# Nanobody substitutions against a GIY-YIG domain-containing protein

The target was a GIY-YIG domain-containing protein from Streptomycetaceae.

Target sequence: MTLGDQGGLGNYAEFKLSITQALGDQLAEHLAALTKAPLTAENLAKLPPLKGVYQLYRHGKLVYIGKADKSLPQRLSKHLRKLSGRENTDIDQITFTALSVDEDFNAVTPEELLIKKHQGDGEAPWNYNGFGINDPGRERDTTFFGPDHFDQLYPARLDWVIDGLPVGNVDLKSLLHIAKTNLPYTFRYAYYRDKKKVEFYAGFEIALATSEMTADEFFQLVSAQLPSPWQITVLPGYVVMYPEKLRSKSARKYYIEGESFPPDDLT

Starting nanobody, numbered sequentially rather than by an antibody scheme: EVQLVESGGGLVQPGRSLTLSCAASGFTFSRYTMGWYRQAPGKQRELVAAILKRVPIYADSVKGRFTISRDNAKNSIYLQMNSLRPEDTALYYCAALGLRKSEKLYWGQGTQVTVSS

Predicted structure:
């Protein structure tokens, strides 16, 4: 506010205070004063298991503002796992800062203040481009993911090594469960929430000679076990498996009966 | 009647190569997982390689050295064994593995591979 709006009355002036702006500015200053540390298991183990707020940076640029409701190291470890399963992240160039915050504010959280402060400047693009979503849902399986979507920029890695596989004969139900648990991204398959229908997979066996393989090898192998019309579809940030012949606008790869197929942009 | 007939075994020096063949009959070949197992004296039979439709699987001890392939037109599978080592010495069995748990596992008679100086 500047002098000279309507001339001075002498006995009157406006006072305007944005509590959210002032608090957001203070939180941002405290975070900016911290030294960024690489997002690694070693550095996360040094954090106290307290709630708070944190910022992620890629190549020194702010990409994400988040909060931990219970534990900063647990929340940040989930991000480390997610990012380790993605292409193009340059994981060695991802850093973080964190503040432990005792939330005495009943109306506005520290995370919301930081997001509002940065919202108008186009900073923190991962807050707005889908980073926080692990499974976009069935409705998105056949739809278009725009080029700025997090999953398009940083797609799920097919060279991820699935380990802990039992050597010998294993039923497909058990194998799918192990893979779903091991993968650092969503693998959604038909019947996995239906206790009766999921037993369909228990009737199939696969002979395994090794305790680990890449996700690419795994999906190819599983697709070979299943009859038509079963299909595994690799979407930008997740993988689905259903007995259906659907083509997705954003598919990266299909696995059908042991063959892999590139996406088809034509027609 | 199901028949699996192996061939191509023999005595070879370390570092050399062999190709095993297995001719199959009596079932719908293209619908089965075909595999090679081996058994050394005093040891249990172990899976060496399998091919489910066209997806190969290898034991860690042979990965990069052995290649399994199948020819559905000839009802045959092959095992190309390169860079052979003395520990590869075994009786090698062709096997046909059903995709479902209820399907019977079939074995060939075996072909001996001996890797020795």
């Amino acid at each position: 506010m500047t002098l000279g709006d309507q001339g001075g009355l002498g006995n009157y002036a406006e006072f305007k205070l944005s509590i959210t702006q002032a608090l957001g500015d203070q939180l941002a200053e405290h975070l900016a004063a911290l030294t960024k540390a690489p997002l690694t298991a070693e550095n996360l183990a040094k954090l106290p298991p307290l709630k708070g707020v944190y910022q992620l940076y890629r190549h020194g640029k702010l990409v994400y503002i988040g909060k931990a409701d219970k534990s900063l190291p647990q929340r940040l470890s989930k991000h480390l796992r997610k990012l380790s399963g993605r292409e193009n992240t340059d994981i060695d160039q991802i850093t973080f800062t964190a503040l432990s915050v005792d939330e005495d504010f009943n109306a506005v959280t520290p995370e919301e203040l930081l997001i509002k402060k940065h919202q108008g400047d186009g900073e923190a693009p991962w807050n707005y481009n889908g980073f926080g979503i692990n499974d976009p849902g069935r409705e998105r399986d056949t739809t278009f993911f725009g080029p700025d979507h997090f999953d398009q920029l940083y797609p799920a890695r097919l060279d991820w090594v699935i380990d802990g596989l039992p050597v010998g004969n294993v039923d497909l139900k058990s194998l799918l469960h192990i893979a779903k648990t091991n993968l650092p991204y969503t693998f959604r398959y038909a019947y996995y929430r239906d206790k009766k229908k999921v037993e369909f997979y228990a009737g199939f066996e696969i002979a395994l000679a090794t305790s680990e393989m890449t996700a690419d090898e795994f999906f190819q192998l599983v697709s070979a076990q299943l009859p038509s019309p079963w299909q595994i579809t690799v979407l930008p940030g997740y993988v689905v498996m259903y007995p259906e012949k659907l083509r997705s606008k954003s598919a990266r790869k299909y696995y059908i009966e042991g063959e892999s197929f590139p996406p088809d942009d034509l027609t | 009647e199901v028949q699996l007939v192996e061939s191509g075994g023999g005595l070879v020096q370390p570092g050399r190569s062999l190709t095993l063949s297995c001719a199959a009959s009596g079932f719908t070949f293209s619908r089965y997982t075909m595999g090679w197992y081996r058994q050394a004296p005093g040891k249990q039979r172990e899976l060496v390689a399998a091919i489910l439709k066209r997806v190969p699987i290898y034991a860690d001890s042979v990965k990069g050295r052995f290649t399994i392939s199948r020819d559905n037109a000839k009802n045959s599978i092959y095992l190309q064994m390169n860079s052979l080592r003395p520990e590869d010495t075994a009786l090698y069995y062709c096997a046909a593995l059903g995709l479902r748990k209820s399907e019977k596992l079939y074995w060939g008679q075996g072909t001996q591979v001996t890797v020795s100086s």

All structures were modeled, and the binding effects estimated from them have not been tested by experiment.

Step 1. Ala59→Val in the binder's CDR2 and Lys101→Arg in its CDR3 were together predicted to impair binding. Ala59 had grazed target Ala209, and Lys101 had rested against target Asp171 and Glu205. The variant could not be placed reliably, so its contacts were unknown. Both substitutions added bulk without changing charge, suggesting a problem of fit at either site. The starting design remained the running best.

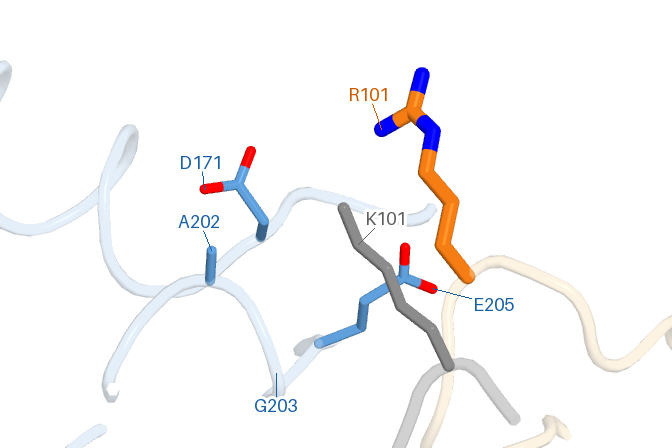
Binder Lys101→Arg near target Asp171, Ala202, Gly203 and Glu205, with the old side chain gray, the new one orange and target residues blue. Here and below, any dashes link polar atoms that lie close in one sampled model; a bond that most other predictions lack is treated as absent in the text.

Step 2. With Leu99→Tyr and Lys101→Asn, both in CDR3, predicted affinity decreased. The backbone of Leu99 had hydrogen-bonded to target Gln225 and to the backbone of target Glu205. No dependable pose emerged. A bulky ring may have disturbed those bonds, or asparagine may have fitted poorly beside Glu205, but the two effects could not be separated.

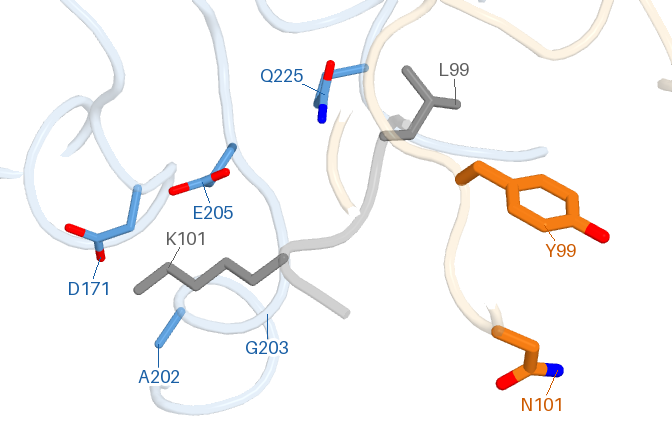
Binder Leu99→Tyr and Lys101→Asn laid onto the earlier pose, near target Asp171, Glu205 and Gln225.

Step 3. Arg54→Lys in CDR2 and Leu99→Arg in CDR3 were predicted to improve binding greatly, and both were carried forward in a new running best. Lys54 kept the packing and salt bridge that arginine had made with target Glu259. Arg99 retained the backbone pairing with target Glu205, while a hydrogen bond to the backbone of target Ala224 replaced the one to Gln225. Arginine's long, hydrogen-donating side chain suits exposed carbonyl groups and may explain the gain, although neither substitution was tested alone.

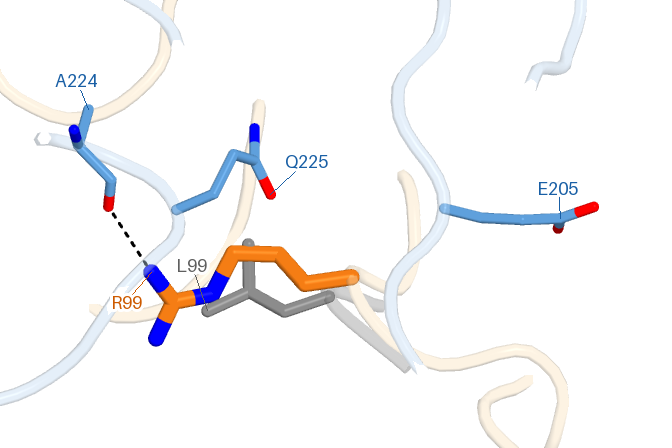
Binder Leu99→Arg near target Glu205, Ala224 and Gln225.

Step 4. The CDR2 variant with Leu52→Gln and Lys53→Gly was expected to be a much weaker binder than the running best. Leu52 had lain against target Ala224 and Gln225. Lys53 had hydrogen-bonded to the Ala224 backbone and formed a salt bridge with target Glu257. The new pose was uncertain, but glycine cannot make that bridge and tends to loosen a loop. The glutamine may also have contributed.

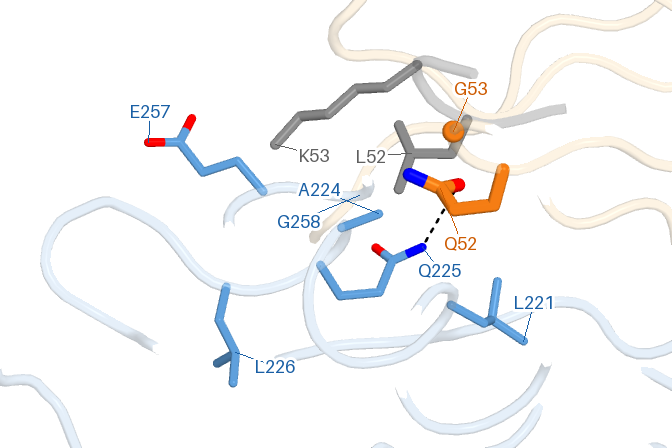
Binder Leu52→Gln and Lys53→Gly near target Leu221, Ala224, Gln225 and Glu257.

Step 5. Predicted affinity fell sharply with Thr33→Ile in CDR1 and Val55→Ile in CDR2. Thr33 had only brushed target Gln225, whereas Val55 had nestled against target Gln220, Leu221 and Gly258. Modeling gave no trustworthy arrangement for the variant. Crowding at position 55 was plausible, as was a cost from losing the threonine hydroxyl.

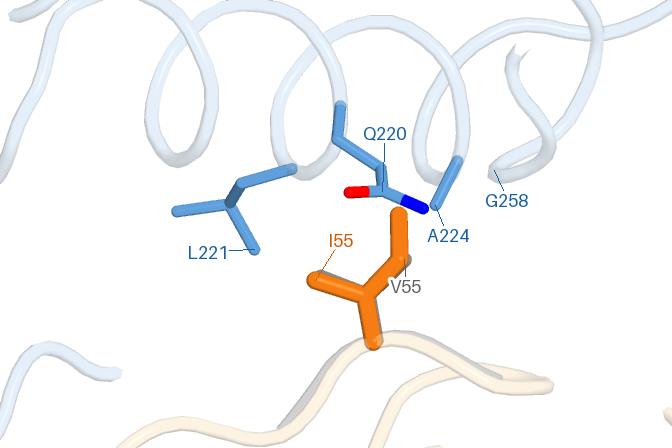
Binder Val55→Ile laid onto the earlier pose, near target Gln220, Leu221, Ala224 and Gly258.

Step 6. Leu52→Ser left predicted affinity about the same and was not kept. Serine exchanged the leucine's packing against target Ala224 and Gln225 for a hydrogen bond to Gln225. Elsewhere, binder Ile57 gained contact with target Leu208, and binder Lys101 bonded to the backbone of target Ala202. These gains may have offset the lost packing, so a large hydrophobic residue did not appear essential at position 52.

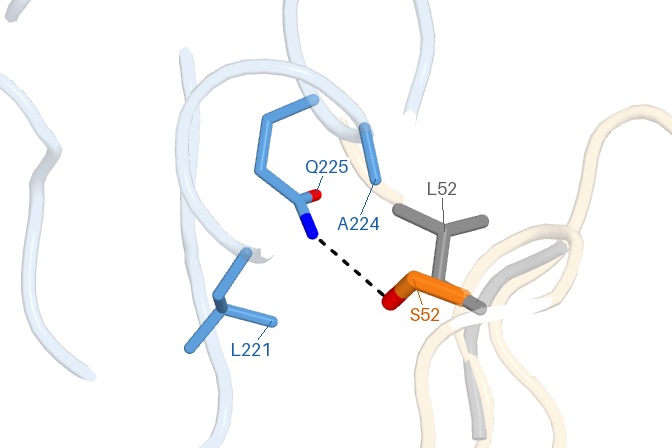
Binder Leu52→Ser near target Leu221, Ala224 and Gln225.

Step 7. Leu52→Ile with Ile57→Ala, both in CDR2, was predicted to impair binding. Ile52 still met target Ala224 but no longer Gln225, and Ala57 scarcely reached target Leu221, against which Ile57 had packed. The hydrogen bond from binder Arg99 moved from the backbone of target Ala224 to that of Gln225. Packing lost at both positions, with no polar group to compensate, probably accounted for the decline.

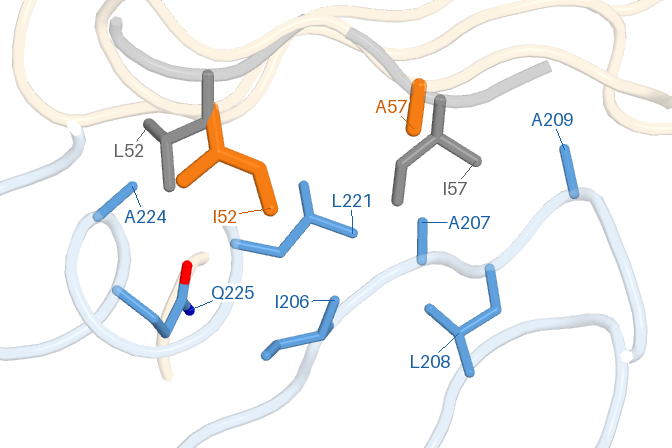
Binder Leu52→Ile and Ile57→Ala near target Leu208, Ala209, Leu221, Ala224 and Gln225.

Step 8. On its own, Val55→Ile decreased predicted affinity. Isoleucine touched the same target residues as valine (Gln220, Leu221 and Gly258), and binder Leu52 even gained contact with Leu221, so the contacts did not explain the result. The site may have had little room for an extra carbon. The decline was smaller than in step 5, suggesting that Thr33→Ile had added a cost there.

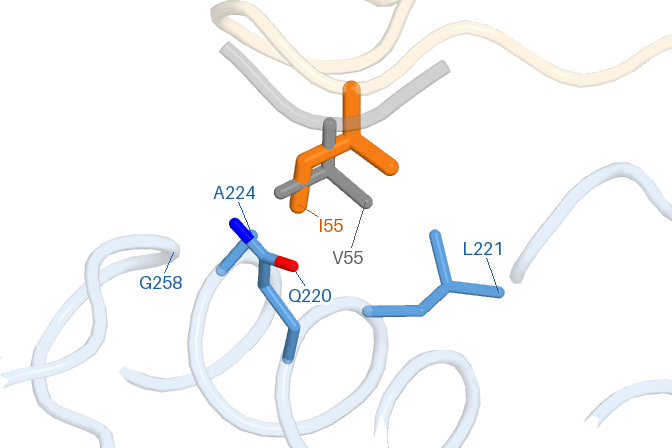
Binder Val55→Ile near target Gln220, Leu221, Ala224 and Gly258.

Step 9. Combining Lys53→Asn in CDR2 with Arg100→Gln in CDR3 was expected to give a far weaker binder. Lys53 had linked target Ala224 and Glu257, and Arg100 had leaned on target Phe204. The new contacts could not be determined. Both replacements were shorter and neutral, so lost reach and weaker attraction to nearby glutamates were likely causes, with each position's share unknown.

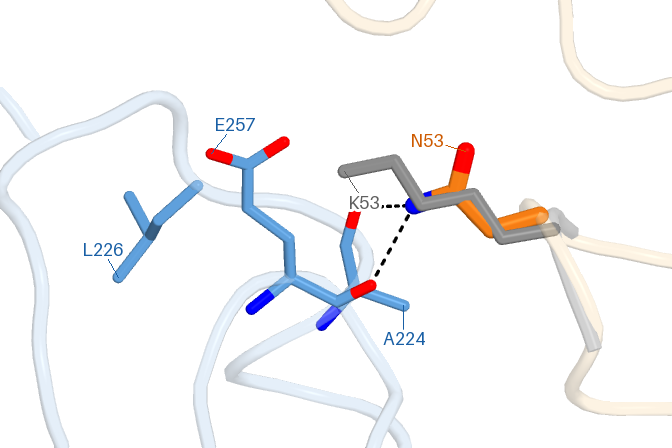
Binder Lys53→Asn near target Ala224, Leu226 and Glu257.

Step 10. Ser30→Asp in CDR1 made no appreciable difference to predicted binding, and the running best stood. Neither residue held a steady contact with the target. The added negative charge presumably lay too far from the interface to matter.

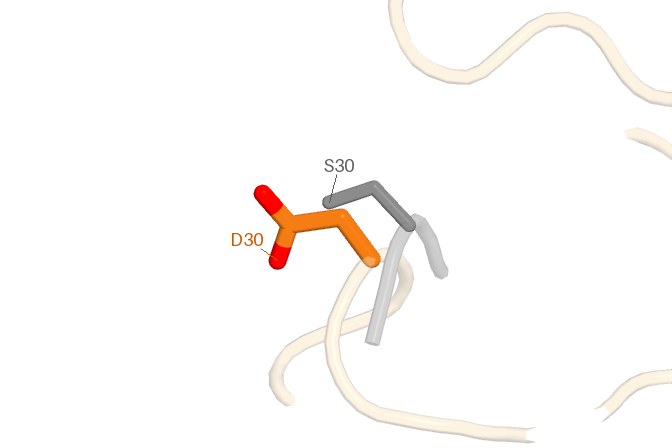
Binder Ser30→Asp, with no target residue close enough to be drawn.

Step 11. Lys101→Asp was predicted to impair binding severely. Lysine had rested against target Glu205, and the aspartate variant had no well-defined pose. Repulsion between its carboxylate and that glutamate was the simplest explanation. The contrast with step 10 suggested that the location of a negative charge mattered more than its mere addition.

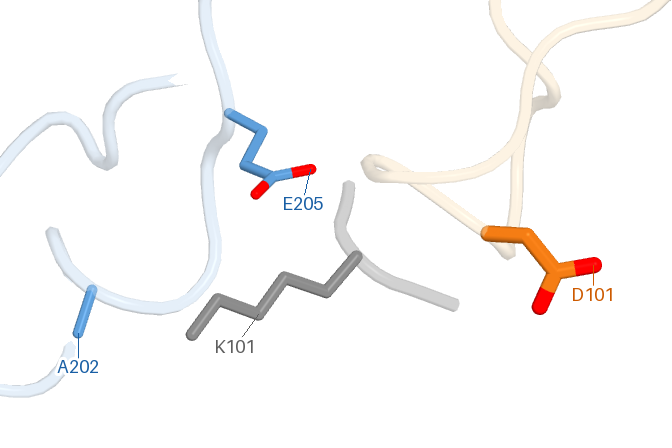
Binder Lys101→Asp laid onto the earlier pose, near target Ala202 and Glu205.

Step 12. Val55→Leu caused a large decrease in predicted affinity. Valine had fitted against target Gln220, Leu221 and Gly258, whereas the leucine variant could not be positioned with any certainty. Leucine branches farther from the backbone than valine or isoleucine does. Together with the milder loss in step 8, this pointed to a tight site sensitive to both size and shape.

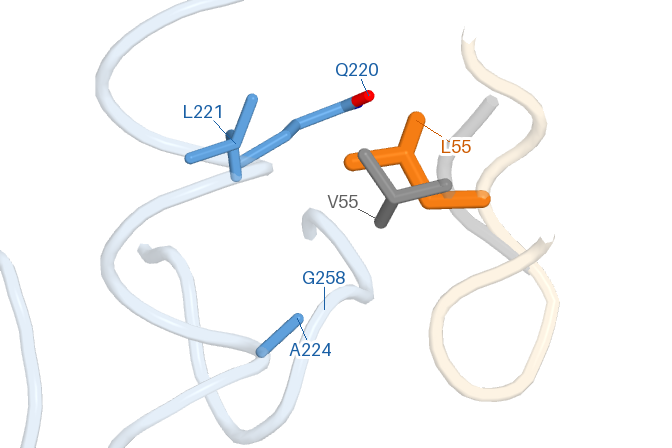
Binder Val55→Leu near target Gln220, Leu221, Ala224 and Gly258.

Step 13. With Ile57→Ser and Lys101→Thr, predicted affinity increased, and both entered the running best. Ser57 gave up the packing against target Leu221 and only skimmed target Ala209. Thr101 kept contact with target Glu205, added Gly203 and Phe204, and formed a backbone-to-backbone hydrogen bond with Gly203. Binder Arg99 lost its bond to the target Ala224 backbone. Closer seating of CDR3 may have helped, but this step alone could not assign the gain to either substitution.

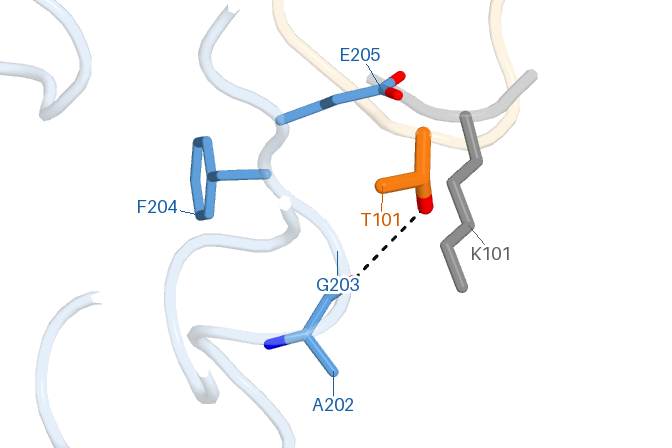
Binder Lys101→Thr near target Ala202, Gly203, Phe204 and Glu205.

Step 14. The reversal Thr101→Lys was expected to bind about equally well, so threonine stayed. Lysine packed only against target Glu205 but preserved the backbone bond to Gly203, and binder Lys54 gained packing against target Glu259. The Gly203 bond therefore did not require threonine. Since this variant differed from the step 3 design only by Ser57, serine probably supplied much of the gain in step 13, though its sparse contacts did not show how.

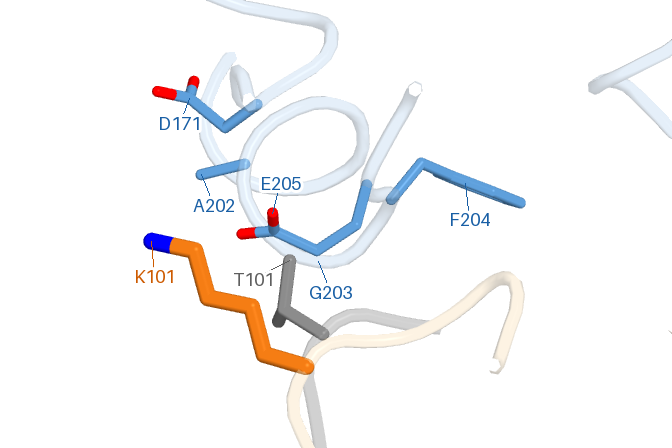
Binder Thr101→Lys near target Asp171, Gly203, Phe204 and Glu205.

Step 15. Ser57→Asn was predicted to improve binding and was retained. Where serine had hardly reached target Ala209, asparagine hydrogen-bonded to the backbones of target Ala207 and Ala209 and packed against Leu208. Its amide extends farther and can both donate and accept hydrogen bonds, which likely suited this stretch of main chain. Binder Arg99 also gained a hydrogen bond to target Gln225, while binder Lys54 lost its salt bridge with target Glu259.

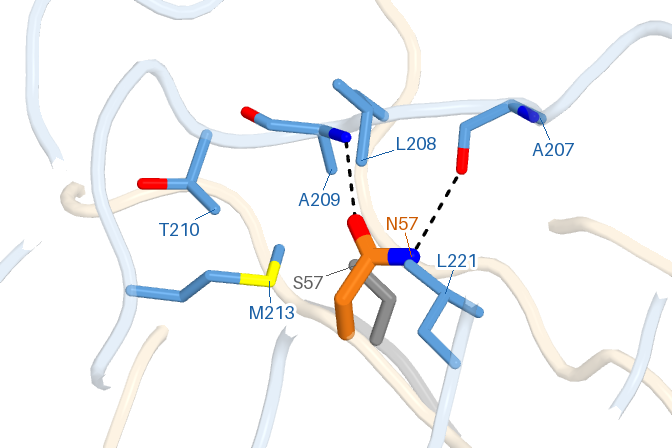
Binder Ser57→Asn near target Ala207, Leu208, Ala209 and Leu221.

The best design overall came from step 15 and carried Arg54→Lys, Ile57→Asn, Leu99→Arg and Lys101→Thr. It was expected to be a far stronger binder than the starting nanobody, and its interface was modeled with confidence.

Final sequence: EVQLVESGGGLVQPGRSLTLSCAASGFTFSRYTMGWYRQAPGKQRELVAAILKKVPNYADSVKGRFTISRDNAKNSIYLQMNSLRPEDTALYYCAALGRRTSEKLYWGQGTQVTVSS

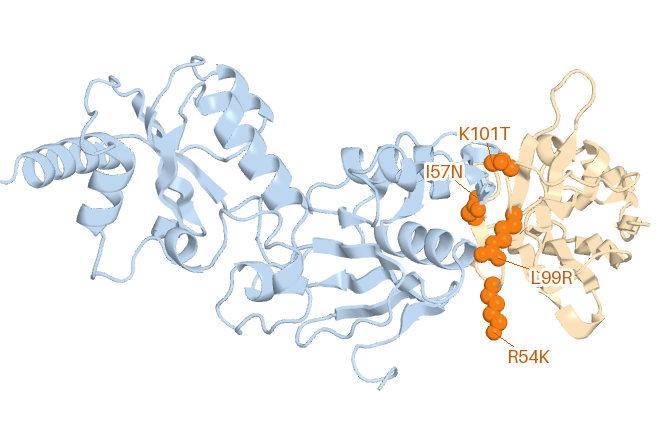
The whole final complex, with the target pale blue, the binder pale orange and side chains that differ from the start as orange spheres.

The predictions favored a binder that hydrogen-bonded to the target's exposed backbone. Asparagine was the preferred residue at binder position 57, reaching target Ala207 and Ala209. In CDR3, positions 99 and 101 paired their backbones with target Glu205 and Gly203. Arginine at 99, tested only alongside Lys54, also engaged target Gln225, and either threonine or lysine served at 101.

The favored designs also kept compact Val55 against target Gln220, Leu221 and Gly258, positively charged Lys53 at target Ala224 and Glu257, and Arg100 against target Phe204. Position 52 accepted leucine packing or a serine hydrogen bond. Framework Leu47 covered target Ala207 to Ala209, and framework Asp60 bonded to target Thr210, although neither was varied. The predictions argued most directly against larger side chains at 55 and a negative charge at 101. On the weaker evidence of paired substitutions, they also disfavored short, neutral replacements for Lys53 and Arg100.